The target was the protein FAM136A from Cicadellinae.

Target sequence: MEGYKRDEIQNAYEKQVNYIDKMYLRDIKKDMFECSAKCCENKTASVEEVNYCVDKCSAKYQEAHNYCINEFKNYQHRLQRCVSECNDAAKDRLGAQTSNAEVEAASKMFEDCARICIDKHVDLLPQFAKNVQEVLRQKMATNKVKPG

Starting minibinder sequence: DLMIAAFVFFAKMEFFMKLGDLLEENKDESIEELIEKIKELLEEILEENSDVIPEEEQEEIKEELEELLQDEEYLSEIESAAKTGFFAFIIVKL

Predicted complex (target, then binder):
């Protein structure tokens, strides 16, 4: 059970992460490095001035990257909550009895419930990633995009 | 890093899935012995992922486990799980 379910969601998740990086974050990162390189060409600036210049070049990348981190954390929390509800339901079956048969039945119920949670979140992943990409596209199209 | 966060998330999933097997195999161990083996399991999984999870993130995961192992309710659930093999509740705590 664990090998099959883990590999499927992990593969789907990693594909979306890699795609978002390849199509959006990497270009923003490239712009950050080009900006930073120009800061370093200033031979009359102090060390402090160059460091400040480089720090400013990172703002767009940090904003886009932090947005993605937070959205994927929200996705992870939704999955965790779904599985937590399965766990609570399974534990409720154990509250009155402790026989081996009842434990095994509760374990089966949890496994079936958790499988459904994982399948739902695998199915959600393309639309979730598409929504993330839409926000990233807006950030790349303008420097005027407000946070939020 | 977005890929690092993904590797951390799935390493945690692997840890908790294997924790169930560990507890089932060690039903007769004291809670102190189980805690030691649980820490060793995490070390093994982090070592297997050391090429993709930086040491800083590995240290954070170890600290999270240490905090969880000081929670009396969680320890009580570990002891119960060891007798039953019911590992499900553990996966939702981290």

Everything said here about structure and binding comes from computed predictions rather than measurement.

The first mutant carried F86->I, in a binder loop where the phenylalanine lay against the target's A90, L94, A106, S107 and F110. Predicted binding was essentially unchanged, and the starting design remained the parent sequence, the one on which further swaps were made. The isoleucine kept only the contact with target L94, which suggests that the ring's wider reach was dispensable.

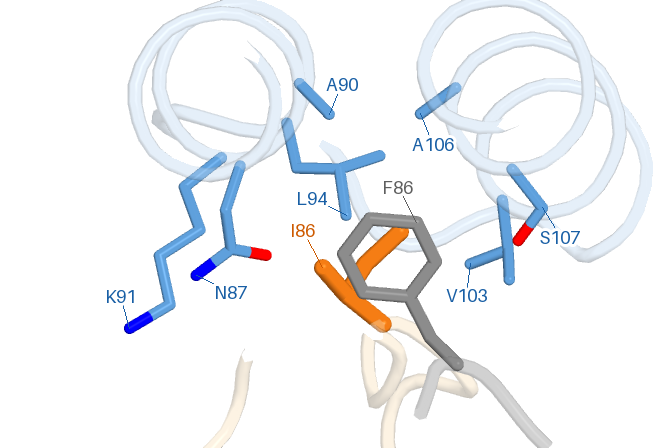
F86->I near target A90, L94, A106 and S107, with the old side chain in gray, the new one in orange and target residues in blue. These views use one predicted model apiece and draw its polar contacts as dashes; the description keeps to bonds found in a majority of the models.

K37->L replaced a lysine in the binder's second helix that had no lasting contact with the target. The swap was predicted to leave binding about where it was, and it was not kept. The leucine also stayed out of the interface, so the lost charge probably mattered little to recognition.

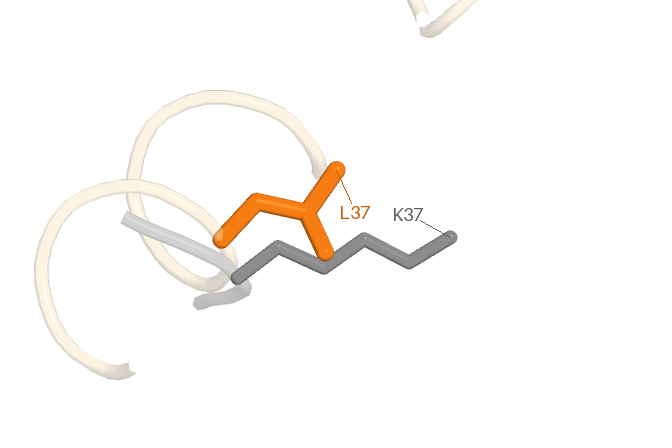
K37->L, with no target residue near enough to be drawn.

The next mutant was M3->N + F10->K + L68->Y. In the binder's first helix, M3 had rested on target E14 and V17, and F10 on target I9, Q10 and Y13, while L68 in the third helix lay outside the interface. The combination was predicted to diminish binding sharply. No reliable docking arrangement emerged. Replacing two nonpolar interface residues with an amide and a charge plausibly undermined the helix's contact face, although no single swap could be blamed.

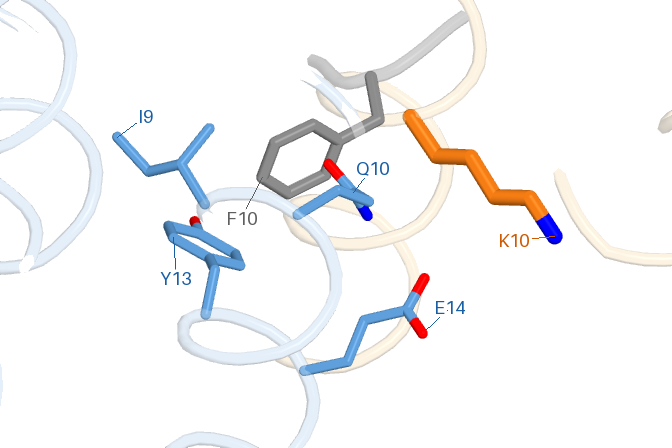
The F10->K swap beside target I9, Q10, Y13 and E14.

F10->Y + F86->Y + A88->Q altered the binder's ring on target I9, Q10 and Y13, its loop ring on the patch around target L94, and the alanine that touched target F110. A large loss of binding was predicted, and the mutant could not be placed on the target with confidence. Each swap brought a polar group to a largely nonpolar contact, where shedding water is costly unless a hydrogen bond repays it. That cost may have arisen at any of these sites.

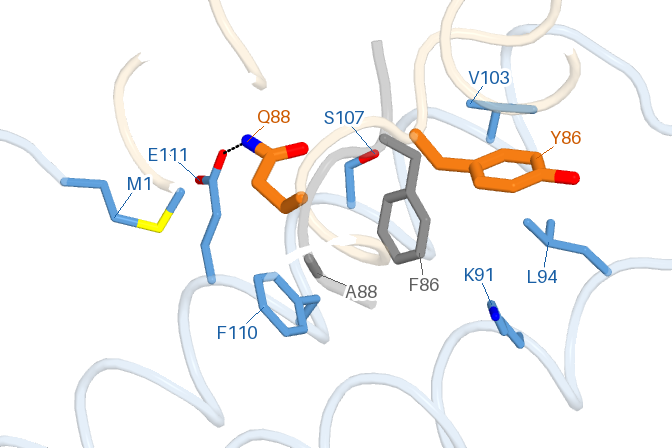
F86->Y and A88->Q among target K91, L94, V103, S107 and F110.

In M17->D + F86->I + A88->I, the first-helix methionine had leaned on target E2, and the loop residues had covered the target patch that includes L94 and F110. Together the swaps were predicted to boost binding, and this mutant became the parent sequence. Binder D17 touched target M1 and formed a salt bridge with target R6. In the loop, I86 met target L94, I88 only grazed target N87, and the unchanged I91 gained a contact with target Q80.

Because F86->I had been neutral alone, the benefit probably involved one or both of its companions. The new charge pair was an appealing explanation, but its effect was not separated from that of the loop changes.

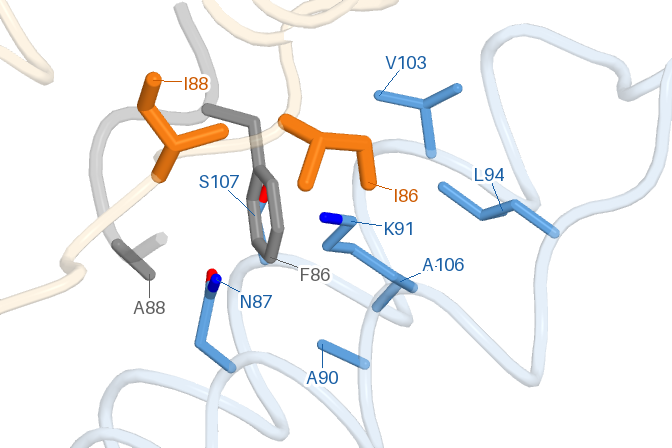
F86->I and A88->I near target N87, A90, K91, L94 and V103.

L2->A + D17->Q + F87->Y came next. Binder L2 had nestled among target V17, C68, I69 and F72, D17 had engaged target M1 and R6, and the loop residue F87 had lain on target F110. Binding was predicted to diminish greatly, and the parent sequence stood. With no dependable model of the complex, the cause could only be inferred. Alanine would underfill the leucine's hydrophobic site, glutamine could not form a salt bridge, and tyrosine would add a hydroxyl near a nonpolar ring.

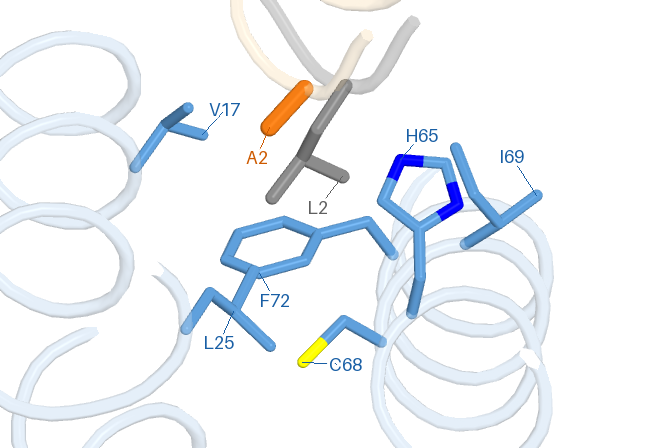
L2->A, overlaid on the parent's pose, among target V17, C68, I69 and F72.

Another mutant combined D1->V + M13->K + F89->I. The binder's terminal D1 had just brushed target H65 and I69, M13 in the first helix had contacted target R6 and L79, and F89 in the loop had met target M1, V83 and F110. These swaps were predicted to diminish binding severely. The binder found no well-defined position on the target. A lysine between an arginine and a leucine could suffer both repulsion and poor solvation, and the loss of the loop's ring may also have contributed.

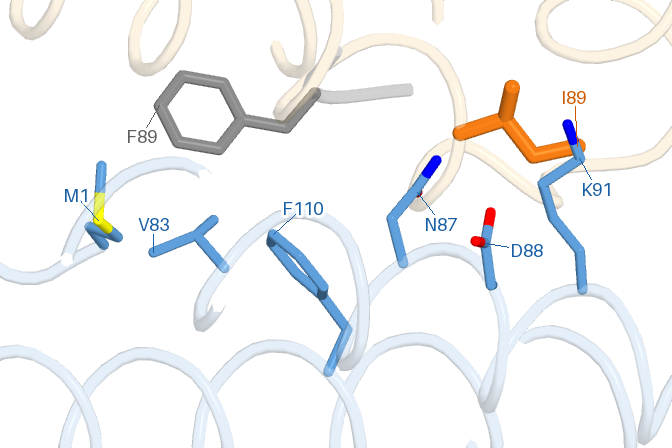
F89->I, overlaid on the parent's pose, near target M1, V83, N87 and F110.

A5->M lengthened a residue in the binder's first helix that had only skimmed target Q76. This single swap was predicted to boost binding and was carried forward. The methionine reached target I69, F72 and K73, extending the contact beside binder L2. Its flexible, nonpolar chain probably covered surface that alanine was too short to reach, including the hydrocarbon portion of the lysine.

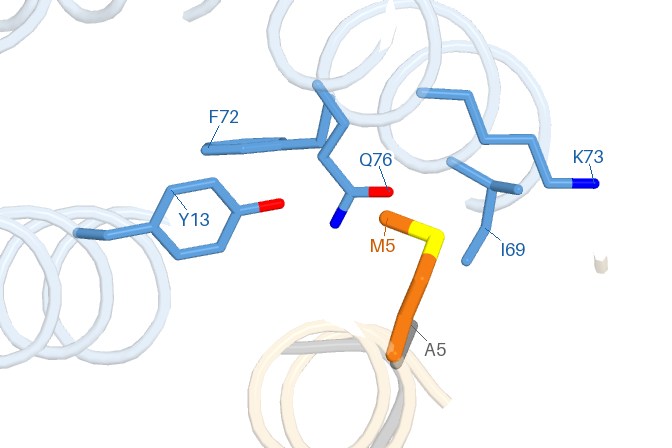
A5->M beside target I69, F72, K73 and Q76.

F10->Y, now on its own, added a hydroxyl to the binder ring that sat against target I9, Q10 and Y13. The prediction was for greatly diminished binding, and the swap was dropped. The tyrosine kept the same neighbors, while binder F9 lost its contact with target Q80 and binder E77 gained a salt bridge with target K91. These contacts did not readily explain so large an effect. The site may tolerate a polar group poorly, which would also fit the earlier mutants with lysine or tyrosine here.

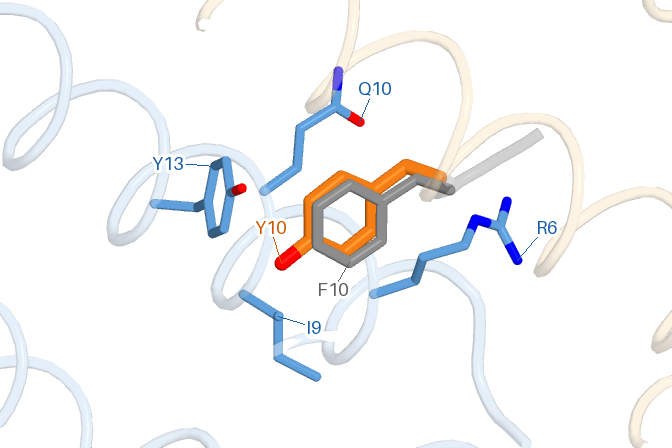
F10->Y beside target R6, I9, Q10 and Y13.

F7->Y made the same chemical change one helical turn away, where the binder's ring lay against target E14. Here predicted binding hardly moved, and the parent sequence was retained. The tyrosine rested on the glutamate as the phenylalanine had. This polar neighborhood seemed to accommodate a hydroxyl without rewarding it.

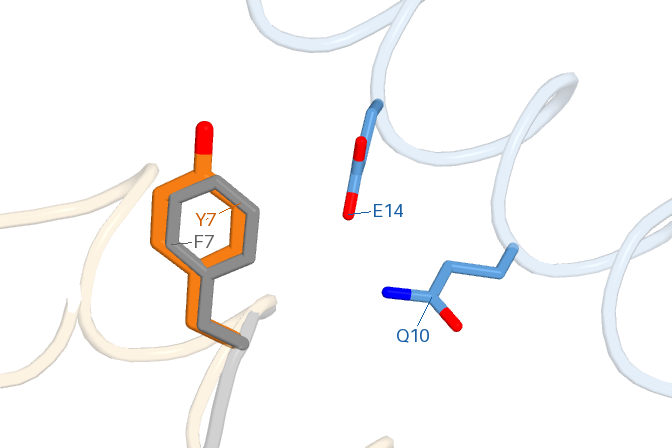
F7->Y near target Q10 and E14.

In L2->D + M13->F + I91->T, the binder's L2 had occupied the site formed by target V17, C68, I69 and F72. Its M13 had touched target L79, and I91 in the loop had no persistent partner in this parent. The mutant was predicted to diminish binding by a wide margin, and its placement was uncertain. A carboxylate in the leucine's hydrophobic site was a likely liability, though a rigid ring at position 13 might also have fitted badly.

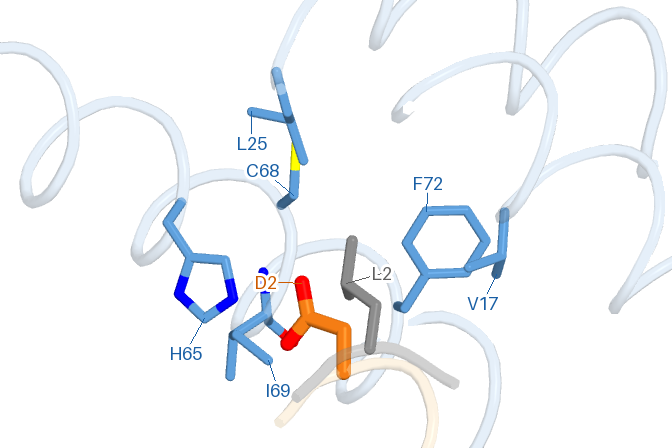
L2->D, overlaid on the parent's pose, among target V17, C68, I69 and F72.

L2->F + M5->A + E14->L changed three residues of the binder's first helix. L2 and M5 had shared target I69 and F72, with L2 also reaching V17 and C68 and M5 reaching K73, and binder E14 had lain against target R6. A steep fall in binding was predicted, again without a trustworthy bound structure. Restoring alanine undid an earlier gain, but alanine at position 5 had previously allowed a defined complex. The other swaps therefore probably added to the damage, perhaps by crowding the leucine's site or by removing an acid near the arginine.

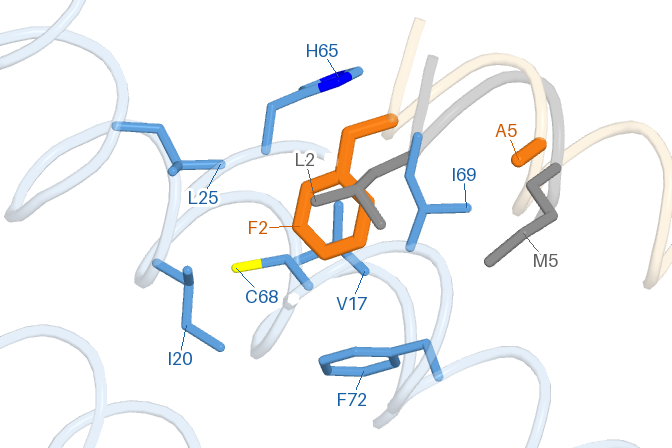
L2->F and M5->A near target V17, L25, C68, I69 and F72.

T84->Q altered a residue in the binder's fourth helix that made glancing contact with target V103. It was predicted neither to boost nor to diminish binding appreciably, and it was set aside. The glutamine brushed target L94 as well as V103, but such light contact at the rim apparently added little.

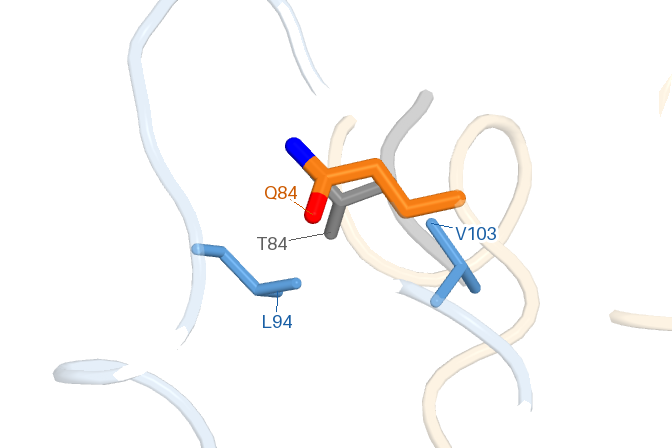
T84->Q near target L94 and V103.

F7->R returned to the binder ring that rested on target E14. Binding was predicted to receive a boost, and the mutant became the new parent sequence. The arginine formed a salt bridge with target E14, and binder M13 gained a contact with target M1. Since phenylalanine and tyrosine had performed alike here, the advantage probably came from giving the glutamate an oppositely charged partner.

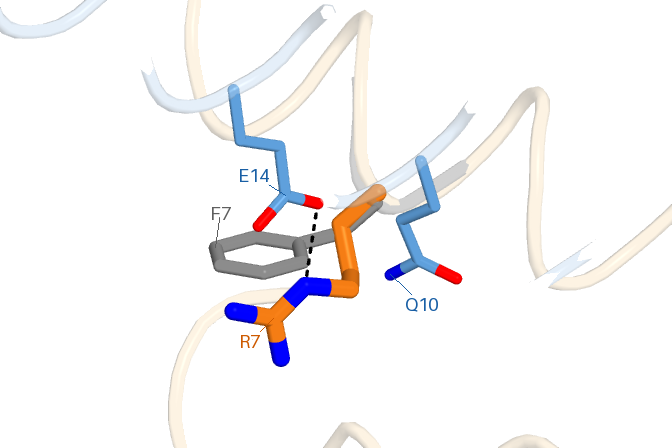
F7->R near target Q10 and E14.

N49->K changed a residue in the binder's second helix that made no sustained contact with the target. Predicted binding stayed much the same, and the swap was not adopted. The lysine likewise found no partner. Binder L2 picked up a contact with target V17 in this model, but that distant shift brought no evident benefit.

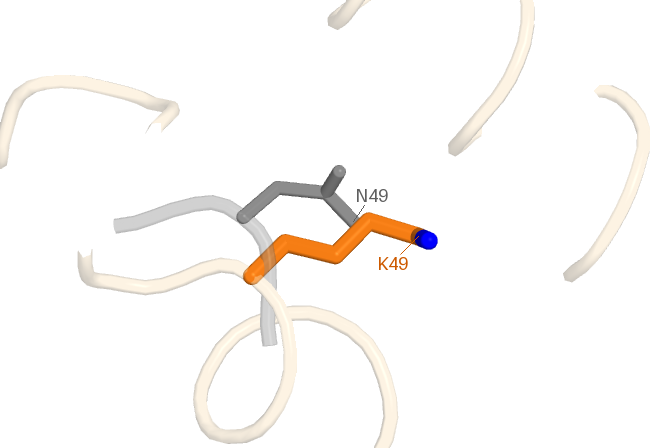
N49->K, with no target residue close enough to appear.

The best design overall carried A5->M + F7->R + M17->D + F86->I + A88->I. It was predicted to bind far better than the starting design, with a confidently modelled interface.

Best sequence: DLMIMARVFFAKMEFFDKLGDLLEENKDESIEELIEKIKELLEEILEENSDVIPEEEQEEIKEELEELLQDEEYLSEIESAAKTGIFIFIIVKL

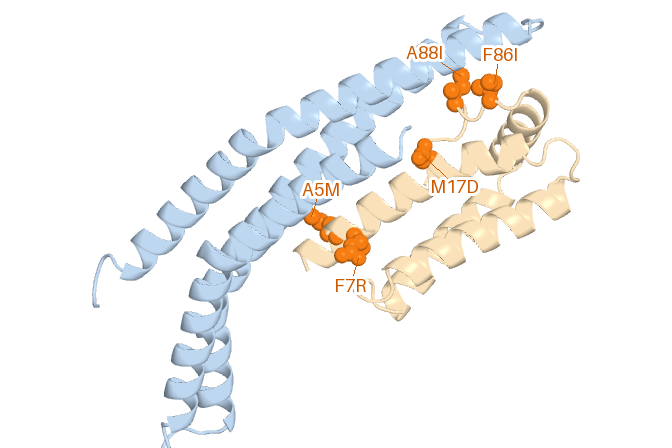
The whole complex, with the target in pale blue, the binder in pale orange and side chains that differ from the start as orange spheres.

The predictions favored a binder whose first helix presented a nonpolar face bordered by complementary charges. Leucine at position 2 and methionine at 5 covered the target's patch around I69 and F72. Phenylalanine at 10 lay on target I9, Q10 and Y13, supported by binder M3 on target V17, A6 on Y13, and F9 and M13 on L79. At the borders, the models favored arginine at 7 opposite target E14, and the best design placed aspartate at 17 and glutamate at 14 beside target R6.

The binder's loop supplied a second, largely nonpolar contact that shifted between models. In the best design, I86 touched target V103, I88 and I91 met target F110, F89 lay on target K91, and the backbone of I88 hydrogen-bonded to target N87.

The clearest thing to avoid was tyrosine at binder position 10. The predictions also disfavored every mutant that replaced L2 or M13, although those swaps were only tried in combination. Single swaps at the rim or away from the target made little predicted difference, whereas reaching an uncovered nonpolar surface or pairing with a target charge was favored.